# Side-chain substitutions in a minibinder against glucose-specific EIIA

A surface that mixes hydrophobic and polar groups poses a double problem: a binder must bury the former without leaving the latter stripped of both water and hydrogen-bonding partners. The site considered here, on the glucose-specific EIIA component of the phosphotransferase system from Alteromonadaceae, presented such a mixture across helices, strands and loops.

Target sequence: MNFTSEKPATFNREIILRAPLNGTRTDLASIDAPLYAAGMWGPALAFTYAGHTLYAPADCLIKSIPETGYAVTIKTRHGLRLHINLLPAGHALMGERCMRLVKAGEKVKAGQPLMSFQPQWLKQQGLPLNGVCCVMNGEKCKAVVHSHNRQFMAPEDPLIYVYI

Starting minibinder, 72 residues: SEEGERERKLRKFEAEVVKLIKDLKKAVKEDPSKKDEAIEKALKAGKEAIERGANSDLIADFEQTLKELEKN

Structure prediction before any mutation:
Amino acid sequence: MNFTSEKPATFNREIILRAPLNGTRTDLASIDAPLYAAGMWGPALAFTYAGHTLYAPADCLIKSIPETGYAVTIKTRHGLRLHINLLPAGHALMGERCMRLVKAGEKVKAGQPLMSFQPQWLKQQGLPLNGVCCVMNGEKCKAVVHSHNRQFMAPEDPLIYVYI
Amino acid sequence: SEEGERERKLRKFEAEVVKLIKDLKKAVKEDPSKKDEAIEKALKAGKEAIERGANSDLIADFEQTLKELEKN
């Protein structure tokens, strides 16, 4: 299952996930994220981003925020499992200069800062500021739909609509 | 307990994934023509590991391994 641009004709519930970063949608095929493009993490939305803080897209439980990367996995109260990775091509950094502001097992509110990072330093490492946001169990939903606007602002803009 | 049993099964599954990664690396080294098959099997195993909530360090190692297989 892939992200679509239009909501389904019928559905039981709409779940809105906020933008975790300031950014612009881009093609998943155009970034260096082959495992995400292959669907390893479920339906994935690719973007370029700016700023220095990743925000929670919803009220959620932090399932994983490993020290070895720039990624977080969360679970919302509706049972959606999300994976966000800010450096899908940056595994060699092993999470260097990522400040994790929360821990696994912690409950957070929508818009709460989850991690901070140094975008200028990342650019100096030769890493494009490309990220992915995945709905890990999206294949069990009717649809996963991206916002109409290509540009979005954290932490309040809607980014992902999940239909059940 | 059911929670203890689920945790035990997850750890056993994680060990099987580690062994699969090692076996796939060895098989591709010995016969590079099996690269695409090895990657497909690894992707399927990785997706299942993610769905089961496998340890994040294992998932990171798995991703690194797949990237290495694609290069070789």
């Amino acid at each position: 299952m892939n992200f679509t641009s239009e909501k389904p004709a019928t559905f039981n519930r709409e779940i809105i996930l906020r933008a975790p970063l300031n950014g612009t949608r881009t093609d998943l095929a155009s970034i260096d994220a082959p495992l995400y493009a292959a669907g390893m993490w479920g339906p994935a939305l690719a973007f370029t981003y700016a700023g220095h803080t990743l925000y929670a897209p919803a009220d959620c439980l932090i399932k994983s925020i490993p020290e070895t990367g720039y990624a977080v996995t969360i679970k919302t109260r509706h049972g959606l499992r999300l994976h966000i990775n800010l450096l899908p091509a940056g595994h060699a950094l092993m999470g260097e200069r990522c400040m994790r502001l929360v821990k696994a097992g912690e409950k957070v509110k929508a818009g709460q800062p989850l991690m901070s990072f140094q975008p200028q330093w990342l650019k100096q490492q030769g890493l494009p500021l490309n990220g992915v946001c995945c709905v890990m169990n999206g294949e069990k939903c009717k649809a996963v739909v991206h916002s109409h606007n290509r540009q979005f602002m954290a932490p309040e803009d809607p980014l992902i609509y999940v239909y059940i | 307990s059911e929670e203890g049993e689920r945790e035990r099964k997850l750890r056993k599954f994680e060990a099987e994934v580690v062994k699969l990664i090692k076996d796939l690396k060895k098989a591709v080294k010995e016969d590079p023509s099996k690269k695409d098959e090895a990657i497909e099997k690894a992707l399927k195993a990785g997706k299942e590991a993610i769905e089961r909530g496998a340890n994040s360090d294992l998932i990171a190692d798995f991703e690194q391994t797949l990237k290495e297989l694609e290069k070789n």

All structures and binding effects were model predictions, and experiments might show otherwise. Each mutant was made from, and compared with, the best design up to that point, termed the parent. Substitutions always refer to the binder.

## Lys47Tyr

Lys47Tyr placed an aromatic ring in helix 2. The starting design could not be confidently positioned on the target, so Lys47 had no assignable partner. The substitution was a predicted loss for binding, and the binding mode remained undefined.

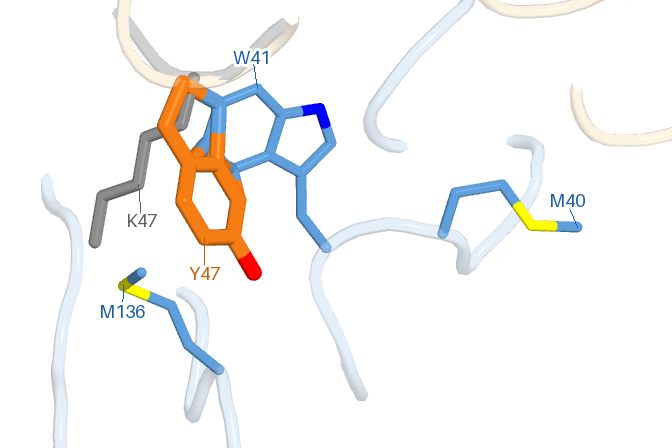
Lys47Tyr, with the old side chain gray, the new one orange, and target Met40, Trp41 and Met136 blue. Dashes in these pictures mark polar contacts in a single prediction; some don't hold up in repeat predictions, and the text doesn't count them.

## Glu63Trp

Glu63Trp exchanged a helix 3 carboxylate, also without known partners, for a bulky indole. Introduced into the parent, it loosened predicted binding. The added hydrophobic surface produced no reliable complex.

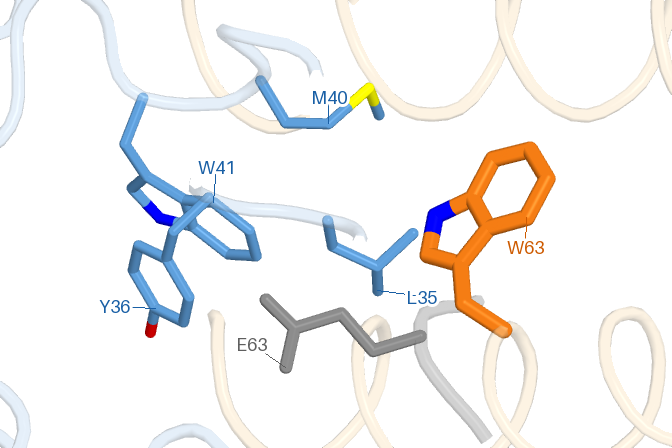
Glu63Trp with target Leu35, Tyr36, Met40 and Trp41.

## Leu66Arg

Leu66Arg put a positive charge in place of a helix 3 leucine. The prediction was reduced binding, with the binder's placement still uncertain.

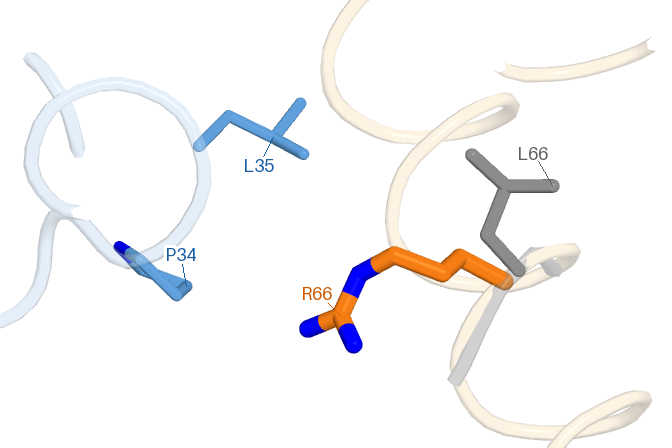
Leu66Arg with target Pro34 and Leu35.

## Ile50Val

Where Ile50Val removed one carbon from a helix 2 side chain, computed affinity slipped. No trustworthy contacts emerged for the valine.

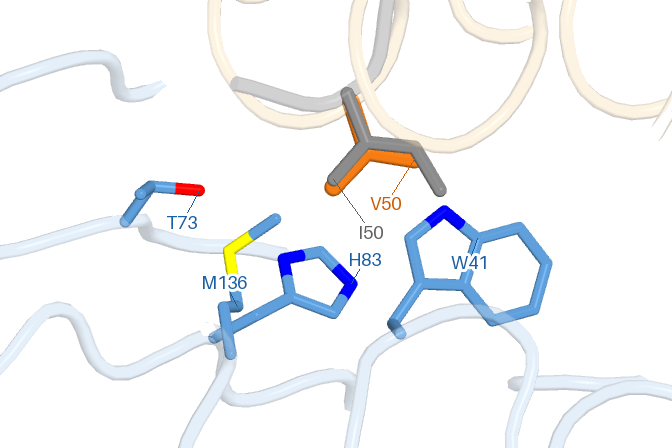
Ile50Val with target Trp41, Thr73, His83 and Met136.

## Glu63Asn

Glu63Asn gave helix 3 a shorter, neutral amide. It was a loss for modelled binding and left the interface unresolved.

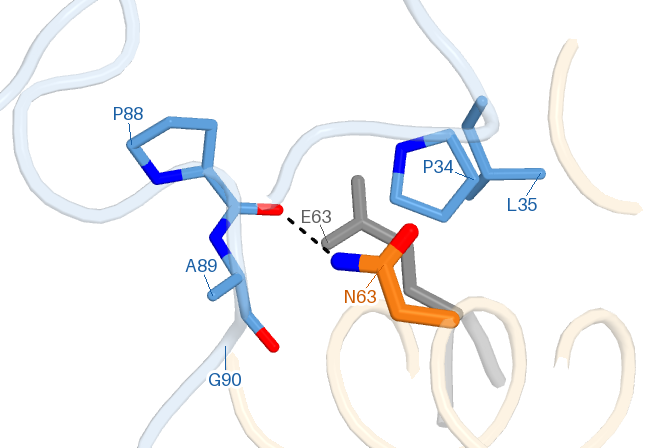
Glu63Asn with target Pro34, Leu35, Pro88, Ala89 and Gly90.

## Glu63Lys

Glu63Lys reversed the charge at the same position. Built into the parent, it weakened predicted binding, again without a dependable orientation on the target.

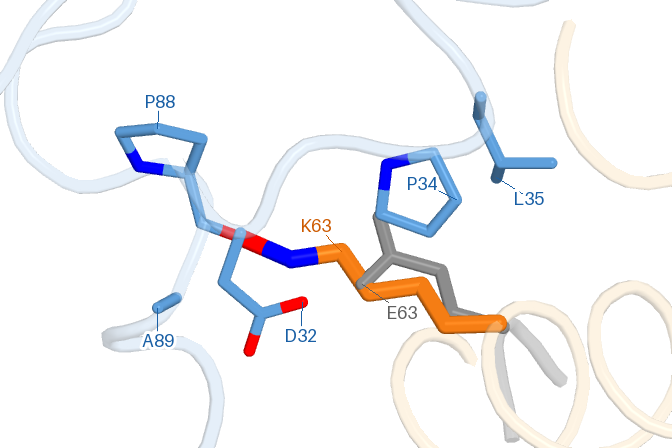
Glu63Lys with target Asp32, Pro34, Leu35, Pro88 and Ala89.

## Lys47Val/Ser56Ala/Lys67Ile

Lys47Val/Ser56Ala/Lys67Ile made three polar positions nonpolar, one in helix 2 and two in helix 3. The calculation indicated reduced binding. No credible complex formed, and the loss could not be traced to any one substitution.

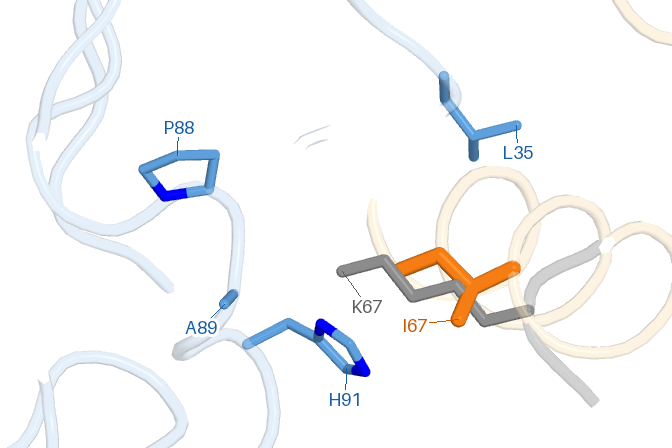
Lys67Ile with target Leu35, Pro88, Ala89 and His91.

## Leu66Glu

Where Leu66Glu replaced a hydrophobic side chain of helix 3 with an acid, expected affinity fell. Both charges had thus fared worse than leucine, suggesting a nonpolar preference, although no reliable structure of the complex supported this.

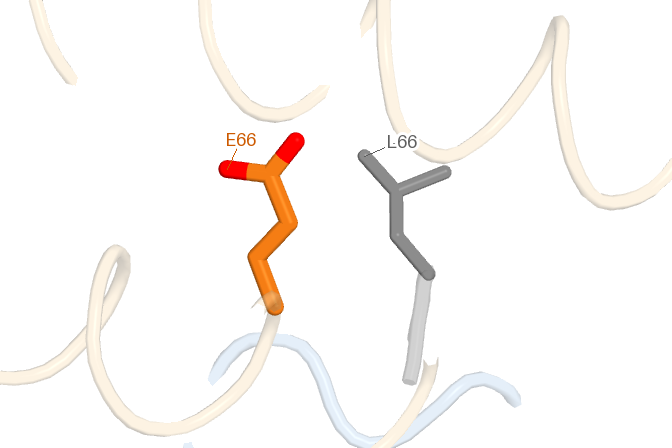
Leu66Glu, with no target residue near enough to draw.

## Ile50Phe

Ile50Phe exchanged the branched side chain in helix 2 for a flat ring. This was a predicted loss for binding, and the ring's partners could not be established.

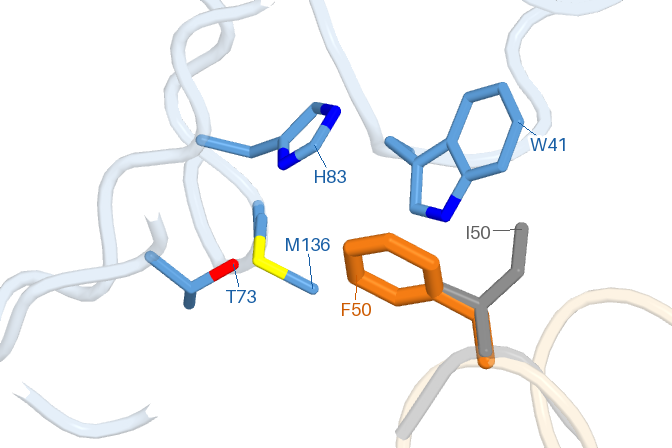
Ile50Phe with target Trp41, Thr73, His83 and Met136.

## Ile50Leu

Ile50Leu kept the size of the side chain but moved its branch point. In the parent, it loosened modelled binding, and docking remained ambiguous.

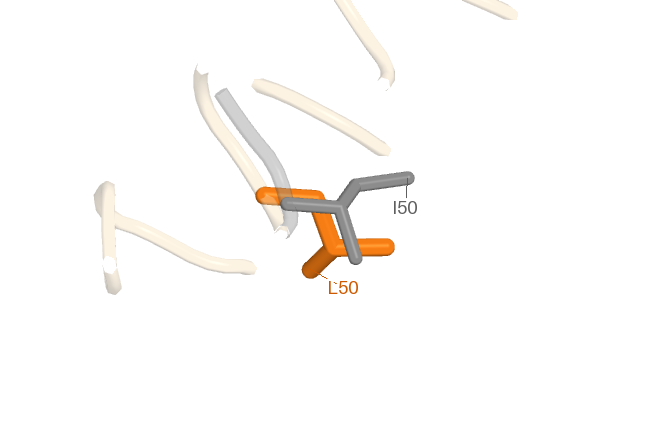
Ile50Leu, with no target residue close enough to appear.

## Ile50Tyr

Ile50Tyr introduced a phenol at the same position. Binding was predicted to decline. Isoleucine had outperformed smaller, isomeric and aromatic replacements, but without a settled interface, contacts could not explain why.

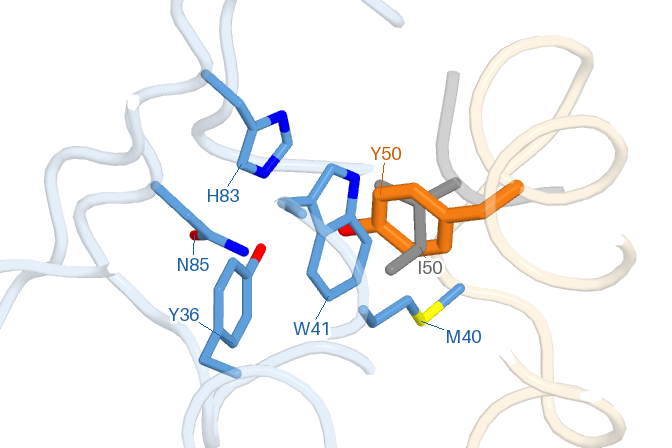
Ile50Tyr with target Tyr36, Met40, Trp41, His83 and Asn85.

## Ser56Phe

Ser56Phe replaced a small hydroxyl side chain in helix 3, which had no assignable contacts. Where this substitution was made, predicted affinity climbed sharply. The binder now adopted a well-defined position, with Phe56 resting against target Pro66, Ala71 and His91. The ring probably supplied an anchor by covering a largely nonpolar patch that serine was too small and polar to use. This mutant replaced the starting design as the parent.

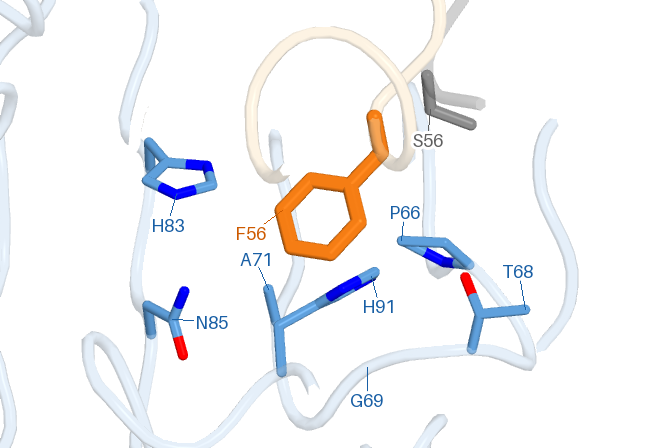
Ser56Phe with target residues including Pro66, Ala71 and His91.

## Glu63Asp

Glu63Asp shortened a helix 3 acid that lay against target Ala33, Pro34 and Leu35 and hydrogen-bonded to the backbone of that leucine. The substitution was a predicted gain for binding. Asp63 kept all these interactions, while binder Phe62 came to touch target Leu35 and binder Glu70 left target Pro34. The shorter side chain may have held the same hydrogen bond at a lower cost in flexibility, or seated the helix more snugly. The parent now carried Ser56Phe/Glu63Asp.

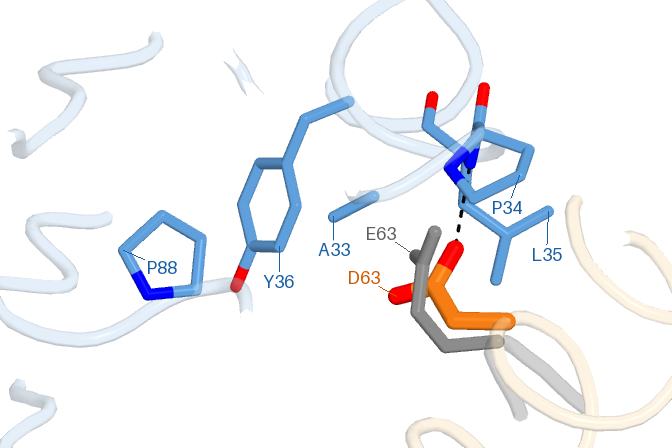
Glu63Asp with target Ala33, Pro34, Leu35, Tyr36 and Pro88.

## Asp57Leu

Asp57Leu replaced a helix 3 carboxylate that both touched and hydrogen-bonded to target Thr68 and His91. Introduced into the parent, it greatly loosened predicted binding. Leu57 met target His91 and Met94 without hydrogen bonds, and the binder shifted. Binder Leu43 reached target Met40 and Trp41, and binder Lys47 moved from the methionine to the tryptophan, while binder Ile50 lost the methionine and Ile59 the tryptophan. The aspartate's directional bonds had probably fixed an alignment that nonpolar contact could not maintain.

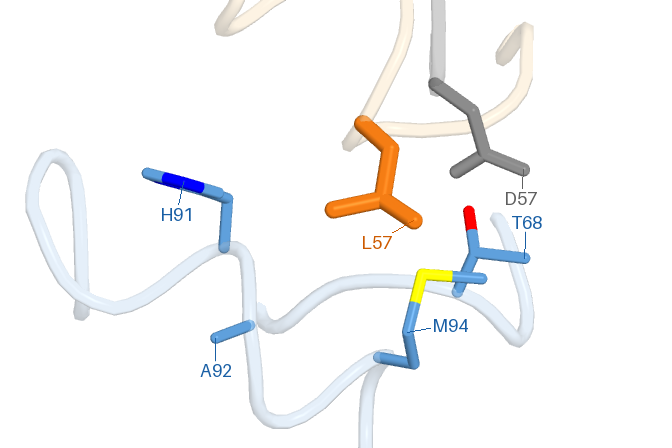
Asp57Leu with target Thr68, His91, Ala92 and Met94.

## Ile59Leu

Ile59Leu altered the branching of a helix 3 residue that leaned on target Trp41. The prediction was essentially unchanged binding, and the parent was retained. Leu59 kept the tryptophan contact, suggesting that either aliphatic shape sufficed. New contacts from binder Ile50 to target Leu35 and from binder Phe56 to target Gly69 brought no evident benefit.

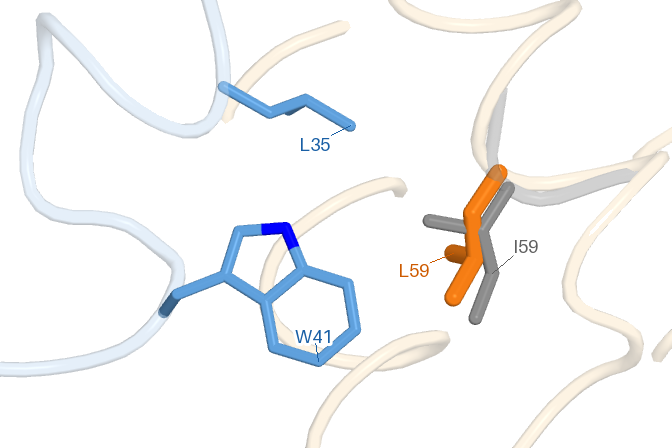
Ile59Leu with target Leu35 and Trp41.

## Lys67Arg

Lys67Arg enlarged a helix 3 cation that formed a salt bridge with target Asp32 and lay along target Pro34. With this substitution, computed affinity fell steeply. Arg67 retained both interactions and added hydrogen bonds to the backbone of target Asp32 and Pro88, while binder Asp57 lost its packing against target His91. These contacts did not readily explain so large a loss.

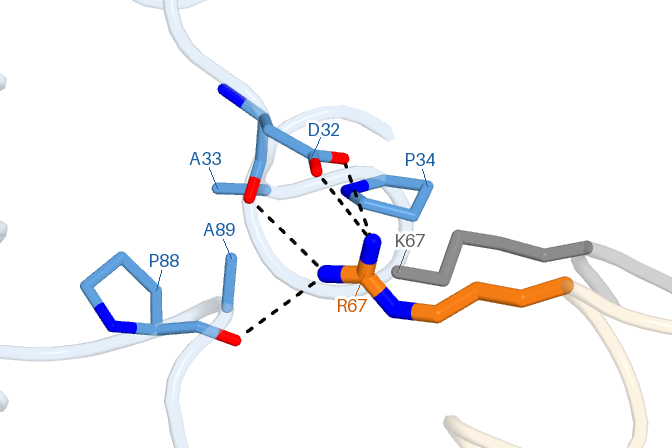
Lys67Arg with target Asp32, Ala33, Pro34, Pro88 and Ala89.

## Asp63Ser

Asp63Ser substituted a hydroxyl for the helix 3 carboxylate that contacted target Ala33, Pro34 and Leu35 and bonded to the leucine's backbone. It was a large predicted loss for binding. The binder could no longer be placed reliably, even with Phe56 present. Since both glutamate and aspartate had made the backbone bond, serine plausibly lacked the reach or charge to secure this part of the interface.

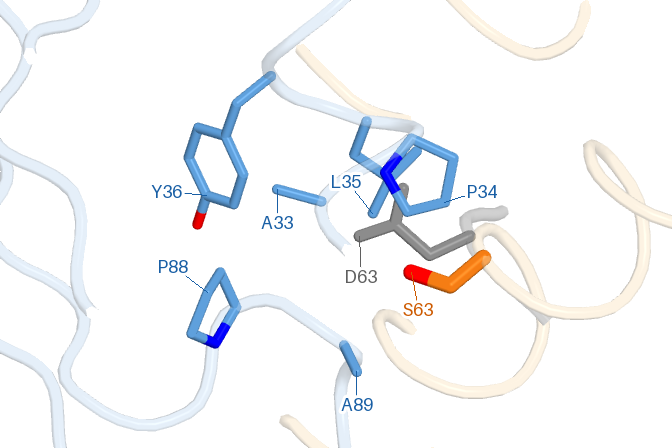
Asp63Ser with target residues including Ala33, Pro34 and Leu35.

## Lys67Tyr

Lys67Tyr put a neutral ring in place of the lysine that paired with target Asp32 and touched target Pro34. Built into the parent, it weakened modelled binding severely. Tyr67 traded the salt bridge for a hydrogen bond and contacted target Pro34, Ala89 and His91. The binder moved, bringing its Leu43 onto target Ala38 and Met40 and its Lys47 onto target Gly39. Binder Phe56 lost target Ala71 and His91, and binder Asp57 lost its bond to target Thr68. Both tyrosine and arginine had therefore disturbed contacts further along helix 3, suggesting that a bulkier end group suited this position poorly, whatever its charge.

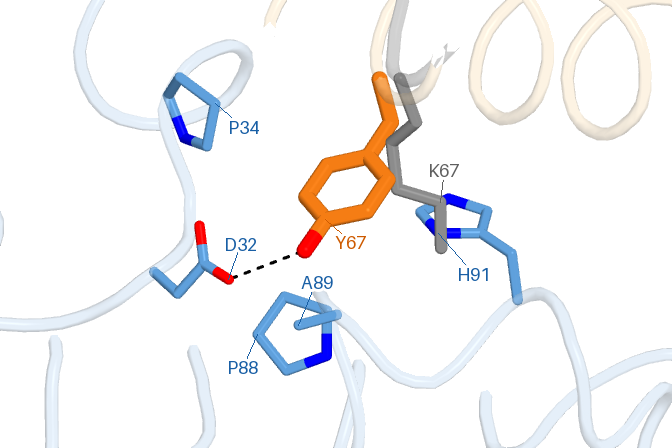
Lys67Tyr with target Asp32, Pro34, Pro88, Ala89 and His91.

## Ala42Ile/Phe62Met/Gln64Glu

Ala42Ile/Phe62Met/Gln64Glu changed one residue in helix 2 and two in helix 3. Phe62 had rested on target Leu35, whereas Ala42 and Gln64 had no persistent target partners. The calculation indicated enhanced binding, and all three substitutions were kept. Met62 only grazed target Leu35, and neither Ile42 nor Glu64 engaged the target consistently, so direct contacts did not account for the gain. Altered packing within the binder or altered charge might have contributed, but no substitution was tested alone.

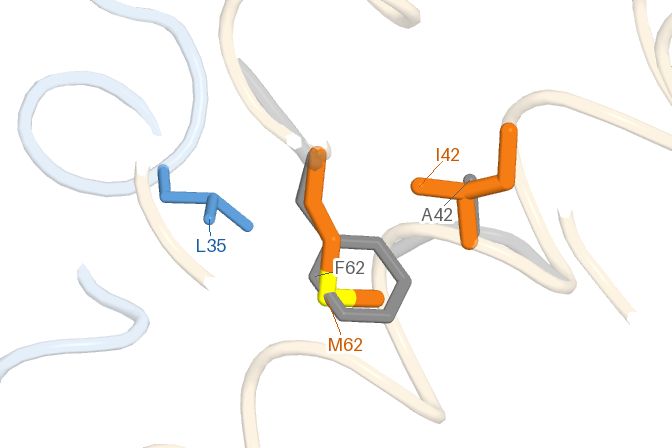
Phe62Met and Ala42Ile with target Leu35.

## Ala42Ile/Ser56Phe/Phe62Met/Glu63Asp/Gln64Glu and the preferences of the site

The best design carried these five substitutions and was predicted to bind far better than the start, through a confidently modelled interface.

Final sequence: SEEGERERKLRKFEAEVVKLIKDLKKAVKEDPSKKDEAIEKILKAGKEAIERGANFDLIADMDETLKELEKN

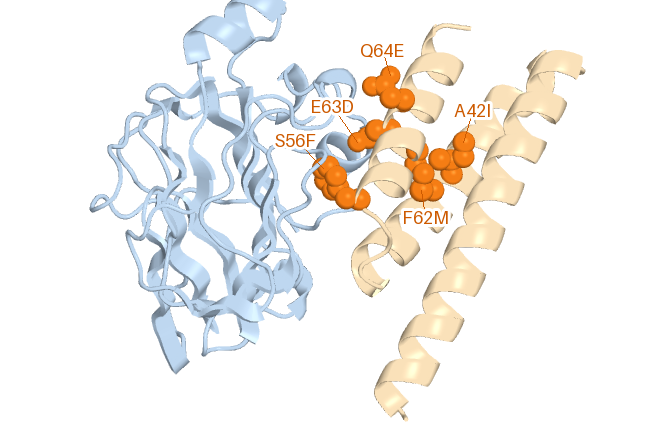
The final complex, with the target pale blue, the binder pale orange and side chains differing from the start as orange spheres.

The predictions favored an interface carried mainly by two regions of binder helix 3. In one, phenylalanine at position 56 covered target Pro66, Ala71 and His91, aspartate at 57 hydrogen-bonded to target Thr68 and His91, and Ala60 touched the same histidine. In the other, a short carboxylate at 63 engaged the backbone of target Leu35, and lysine at 67 paired with target Asp32.

Nonpolar packing completed the modelled interface. Binder Leu66 lay on target Pro34 and Leu35, and either isoleucine or leucine at 59 suited target Trp41. From helix 2, Lys47 and Ile50 met target Met40, with the isoleucine also reaching target Trp41. Binder positions 47, 50 and 66 were varied only before a binding mode emerged, and 60 never, so their requirements remained less certain.

The predictions disfavored trading the hydrogen bonds at binder position 57 for hydrophobic contact, reducing the acid at 63 to serine, and enlarging the lysine at 67, even when the replacement made additional contacts. On the whole, they favored side chains that kept the aromatic anchor and the polar interactions in place together.